Scientist: The target is dynein light chain from Vitrella brassicaformis, with this sequence: MSDIDEEETEKKVLLPPMSIRYCDLPAELLHQAQVYAHEAMEAHKLEKDIATAIKKRCDEDLAFNTGGKGAWQCIVGKSFGMSITYDAKWIAFFDVIPAEKTVLLFRSQR

The starting minibinder is: GLIERTLYAEAVDEEGRRYRRRASFAAESEEDAEEIEEALEEYLDDMIRAARELGVGEERDFDFKWVNGDDYEDPIIRITRLDEDEEEQ

Colleague: Every structure and binding outcome here is a prediction from modeled complexes, not a measurement.

Scientist: What do K to P at position 65 and N to D at position 68 together do to binding strength?

Colleague: Predicted binding strength increases. In this binder loop, K65 lay against target L15 and shared a backbone hydrogen bond with it. P65 keeps both interactions and also reaches target M18 and Q34, while D68 gives up N68's hydrogen bond to the target K11 backbone. Proline may stiffen the loop, but contacts shift elsewhere too, and neither replacement can be credited alone. The pair becomes the working design.

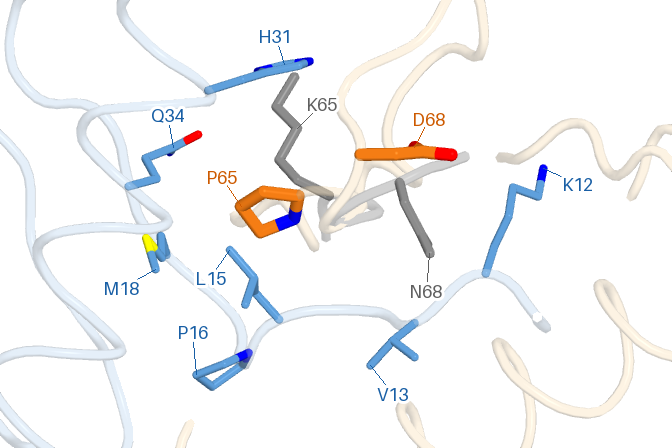
K to P at position 65 and N to D at position 68 near target L15, M18 and Q34, with old side chains gray, new ones orange and target residues blue. Here and below, any dashes link polar atoms that lie close in one sampled model; the text counts only contacts that most of the models share.

Scientist: Relative to the working design, is D to Y at position 46 a tighter or a looser binder?

Colleague: Much looser, the prediction says. D46, on the binder's first helix, rests against target P98. With tyrosine, no reliable binding arrangement emerges. The large ring may not fit there.

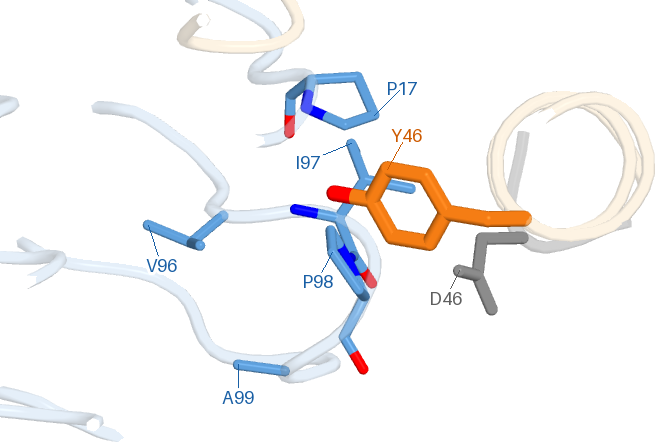
D to Y at position 46, overlaid on the earlier pose, near target I97 and P98.

Scientist: With F to S at position 64, is binding tightened or loosened?

Colleague: Greatly loosened, by the look of the model. The binder's loop residue F64 lies against target L14 and P17, and the serine design has no dependable placement. A small polar group probably cannot cover those greasy side chains as the ring does.

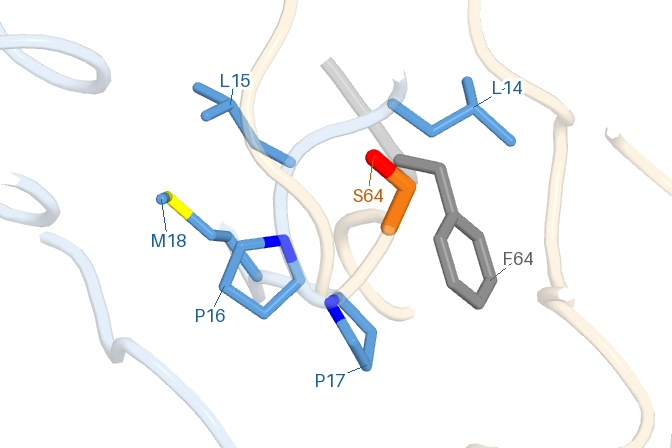
F to S at position 64, overlaid on the earlier pose, beside target L14 and P17.

Scientist: What is your best estimate for P to N at position 65 with D to N at position 68: stronger, weaker or preserved binding?

Colleague: Far weaker, by this estimate. Binder N65 hydrogen-bonds to target Q34, but loses proline's backbone bond to L15 and its contacts with L15 and M18. Binder N68 only grazes the target, where D68 had no stable contact. I suspect the loss at 65, though the replacements aren't separated.

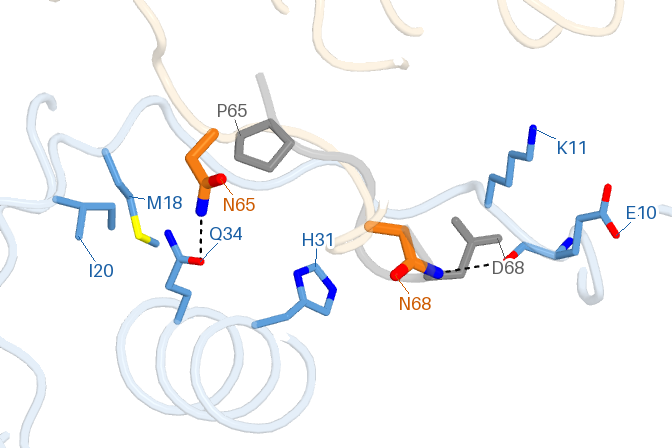
P to N at position 65 and D to N at position 68, with the old binder overlaid on the new pose, near target K11, M18 and Q34.

Scientist: Could E to L at position 28 plus I to V at position 36 give a tighter hold?

Colleague: No, a much looser hold is predicted, with no trustworthy pose. The binder's loop residue E28 formed a salt bridge with target K12, and I36 in its first helix touched target L14. Leucine removes the charge and valine shortens the hydrophobic reach, so this design alone cannot say which matters.

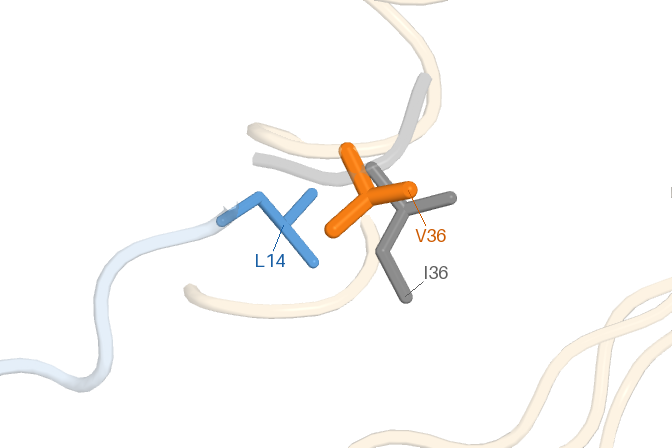
I to V at position 36, overlaid on the earlier pose, beside target L14.

Scientist: I only have budget for designs that improve binding. Does Y to R at position 43 with M to F at position 47 qualify?

Colleague: It doesn't; computed binding drops sharply, and the binder sits differently. On its first helix, Y43 covered target P16, P17 and P98, whereas R43 makes no lasting contact. Binder F47 still meets target P17, as M47 did. Aromatic faces stack well on prolines, so losing tyrosine is a plausible cause, but phenylalanine could contribute.

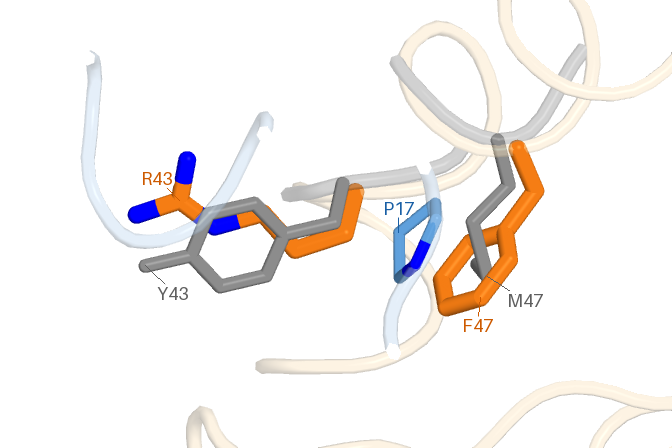
Y to R at position 43 and M to F at position 47, with the old binder overlaid on the new pose, near target P17.

Scientist: How does D to N at position 63 affect binding strength?

Colleague: It increases in the prediction. This residue, on the binder's third strand, makes a backbone hydrogen bond with target M18 both before and after, so the contacts don't explain the gain. Removing a negative charge may help. N63 joins the working design.

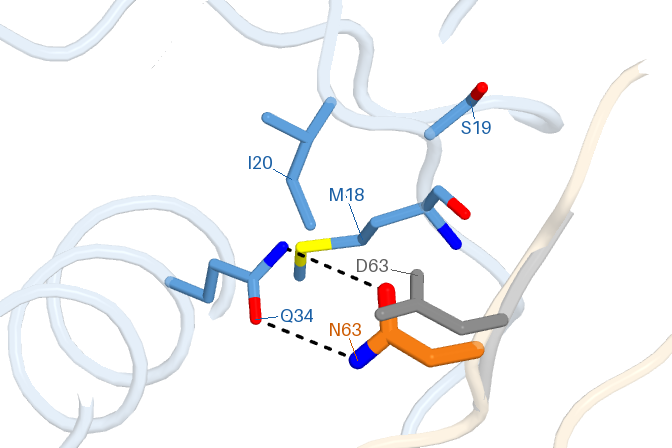
D to N at position 63 near target M18, S19 and Q34.

Scientist: Is F to W at position 62 tighter or looser than that working design?

Colleague: It is predicted to be far looser. F62, on the same binder strand, sits against target S19 and I97. Tryptophan keeps those and adds target P17 and M18, so touching more is no guarantee of improvement. The contacts don't account for the loss, though the larger ring might strain the fit.

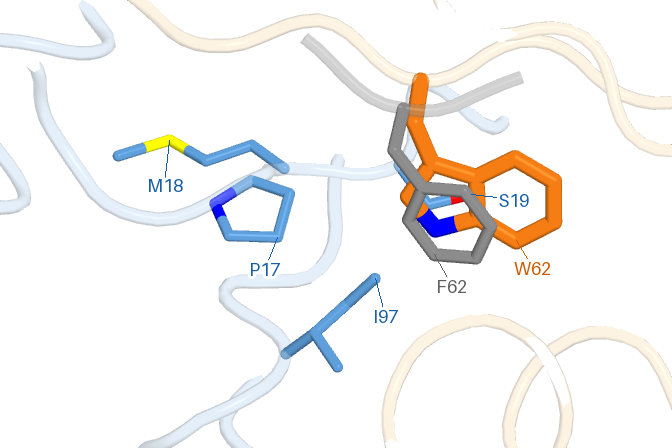
F to W at position 62 among target P17, M18, S19 and I97.

Scientist: Does E to D at position 28 tighten or loosen binding?

Colleague: Seemingly neither, in the model. The shorter acid still forms the salt bridge with target K12, so this binder loop appears to tolerate either length. The working design keeps E28.

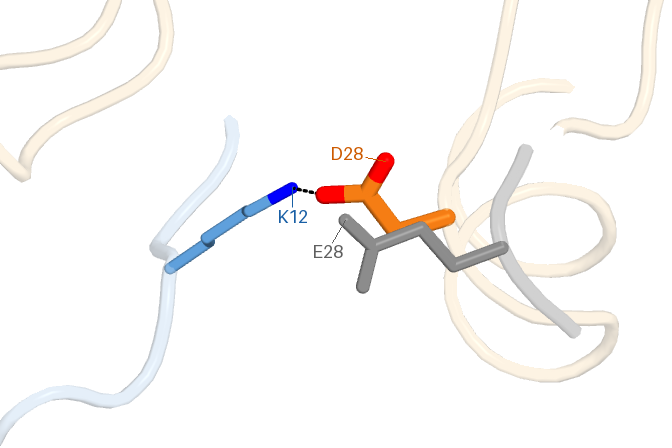
E to D at position 28 beside target K12.

Scientist: Would you estimate that M to A at position 47 strengthens, weakens or preserves binding?

Colleague: Weakens it greatly, by this estimate. M47 reaches from the binder's helix to target P17, while alanine loses that contact and merely brushes target I97. The shorter side chain probably leaves a gap in the hydrophobic contact.

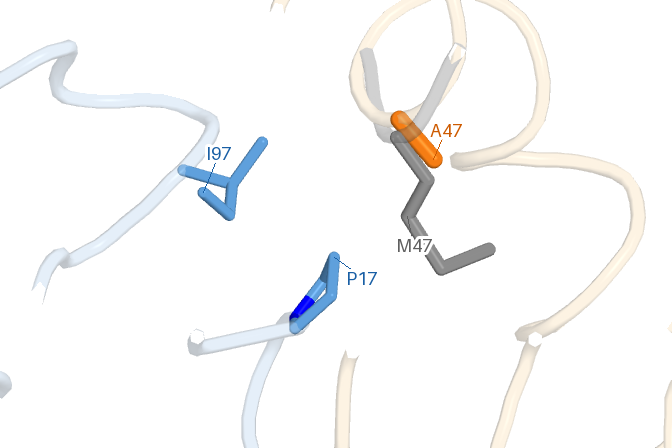
M to A at position 47 near target P17 and I97.

Scientist: Could V to F at position 67 tighten the hold?

Colleague: No, the expected hold is far looser. The binder's loop residue V67 makes a backbone hydrogen bond with target V13 and nestles against V13 and L15. With phenylalanine, the model finds no convincing complex. The ring may be too bulky to let the backbones pair.

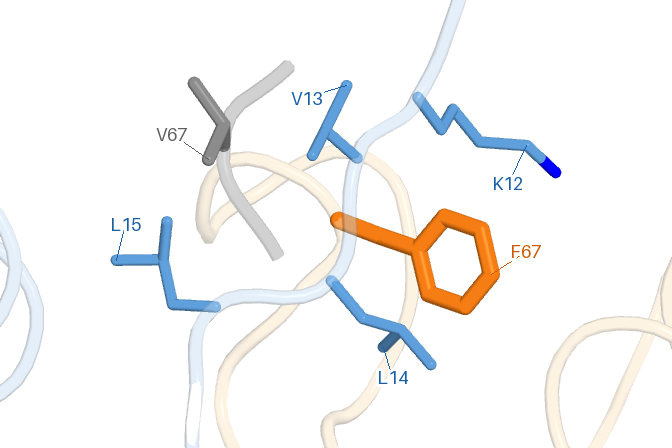
V to F at position 67, overlaid on the earlier pose, near target V13 and L15.

Scientist: Does E to L at position 28, by itself, earn a place in my budget?

Colleague: It doesn't; predicted binding is about flat, so E28 stays. Leucine loses the salt bridge to target K12, while binder V67 gains contact with target V35. That bridge looks dispensable, which points to I to V at position 36 as the likelier problem in the earlier pair, although that replacement is never tested alone.

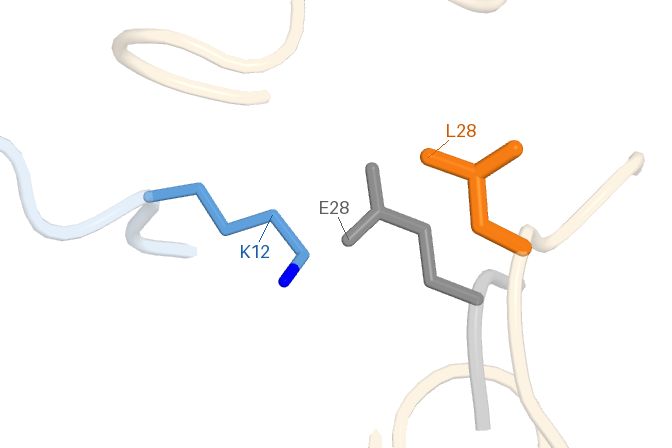
E to L at position 28 near target K12.

Scientist: What is the impact of F to K at position 62 together with N to I at position 63?

Colleague: Computed binding strength falls steeply, and the binder has no well-defined position. Its F62 lay against target S19 and I97, and its N63 paired with the target M18 backbone. Lysine puts a charge beside hydrophobic I97, which may be costly, but isoleucine's share is unknown.

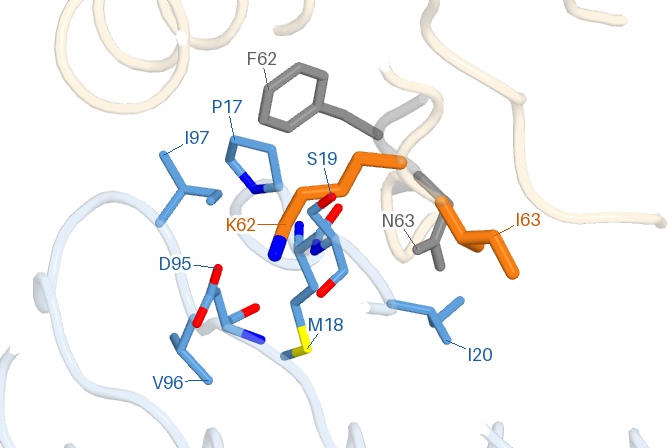
F to K at position 62 and N to I at position 63, overlaid on the earlier pose, near target M18, S19 and I97.

Scientist: Against the working design, is N to S at position 63 tighter or looser?

Colleague: Tighter, as modeled. Serine keeps the backbone bond to target M18, and the differences appear elsewhere. Binder V67 gains contact with target H31 and V35, and binder D74 hydrogen-bonds to H31. Meanwhile, binder F62 leaves target S19, binder W66 loses its bond to H31, and binder Y72 leaves target K12. A smaller side chain may let the strand and following loop settle differently. S63 goes into the working design.

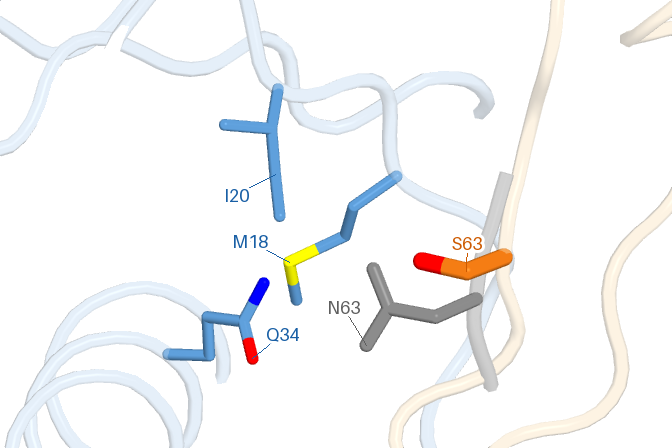
N to S at position 63 near target M18, I20 and Q34.

Scientist: With F to S at position 64 and P to V at position 75, is binding tightened or loosened?

Colleague: Loosened a great deal, going by the prediction, which yields no credible pose. Binder F64 covered target L14 and P17, while the binder's loop residue P75 only skimmed L14. Serine at 64 was enough for such a loss earlier, so this says little about valine.

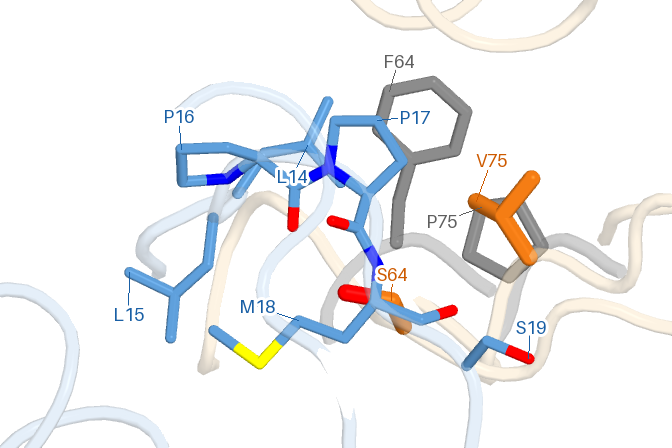
F to S at position 64 and P to V at position 75, overlaid on the earlier pose, near target L14 and P17.

Scientist: And your estimate for F to S at position 64 alone, in the current working design?

Colleague: It weakens binding severely, by this estimate, again leaving the placement unresolved. Even with binder S63, the ring against target L14 and P17 appears necessary, and the loss occurs without any change at 75.

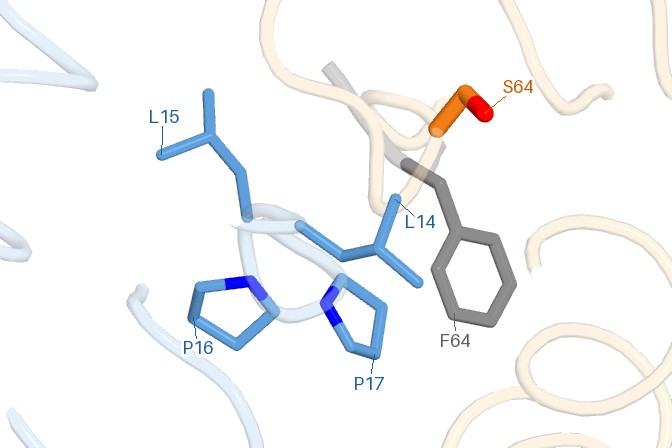
F to S at position 64, overlaid on the earlier pose, beside target L14, P16 and P17.

Scientist: Which design is best overall?

Colleague: The one carrying D to S at position 63, K to P at position 65 and N to D at position 68. It is predicted to bind far better than the start, with a confidently modeled interface. Its sequence is: GLIERTLYAEAVDEEGRRYRRRASFAAESEEDAEEIEEALEEYLDDMIRAARELGVGEERDFSFPWVDGDDYEDPIIRITRLDEDEEEQ

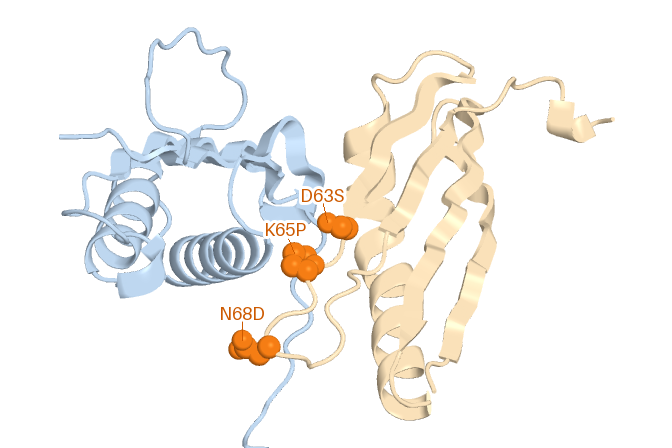
The whole final complex, with the target pale blue, the binder pale orange and side chains that differ from the start as orange spheres.

Scientist: So what does this target want from a binder?

Colleague: The predictions favor a binder that runs alongside the target's V13 to S19 stretch, with binder positions 63, 65 and 67 pairing backbone to backbone with target M18, L15 and V13. They prefer small, uncharged serine at 63, proline at 65 (tested alongside D68) and compact valine at 67.

They also favor well-fitted hydrophobic cover: binder F64 on target L14 and P17, F62 on I97, M47 on P17, and probably Y43 on the prolines and I36 near L14. Binder D32, R49 and R60 form salt bridges with target K12, E100 and D95, though their worth is untested, and the charge at binder position 28 seems optional. The predictions argue against shrinking binder F64 or M47, and against bulkier aromatic replacements at 46, 62 or 67.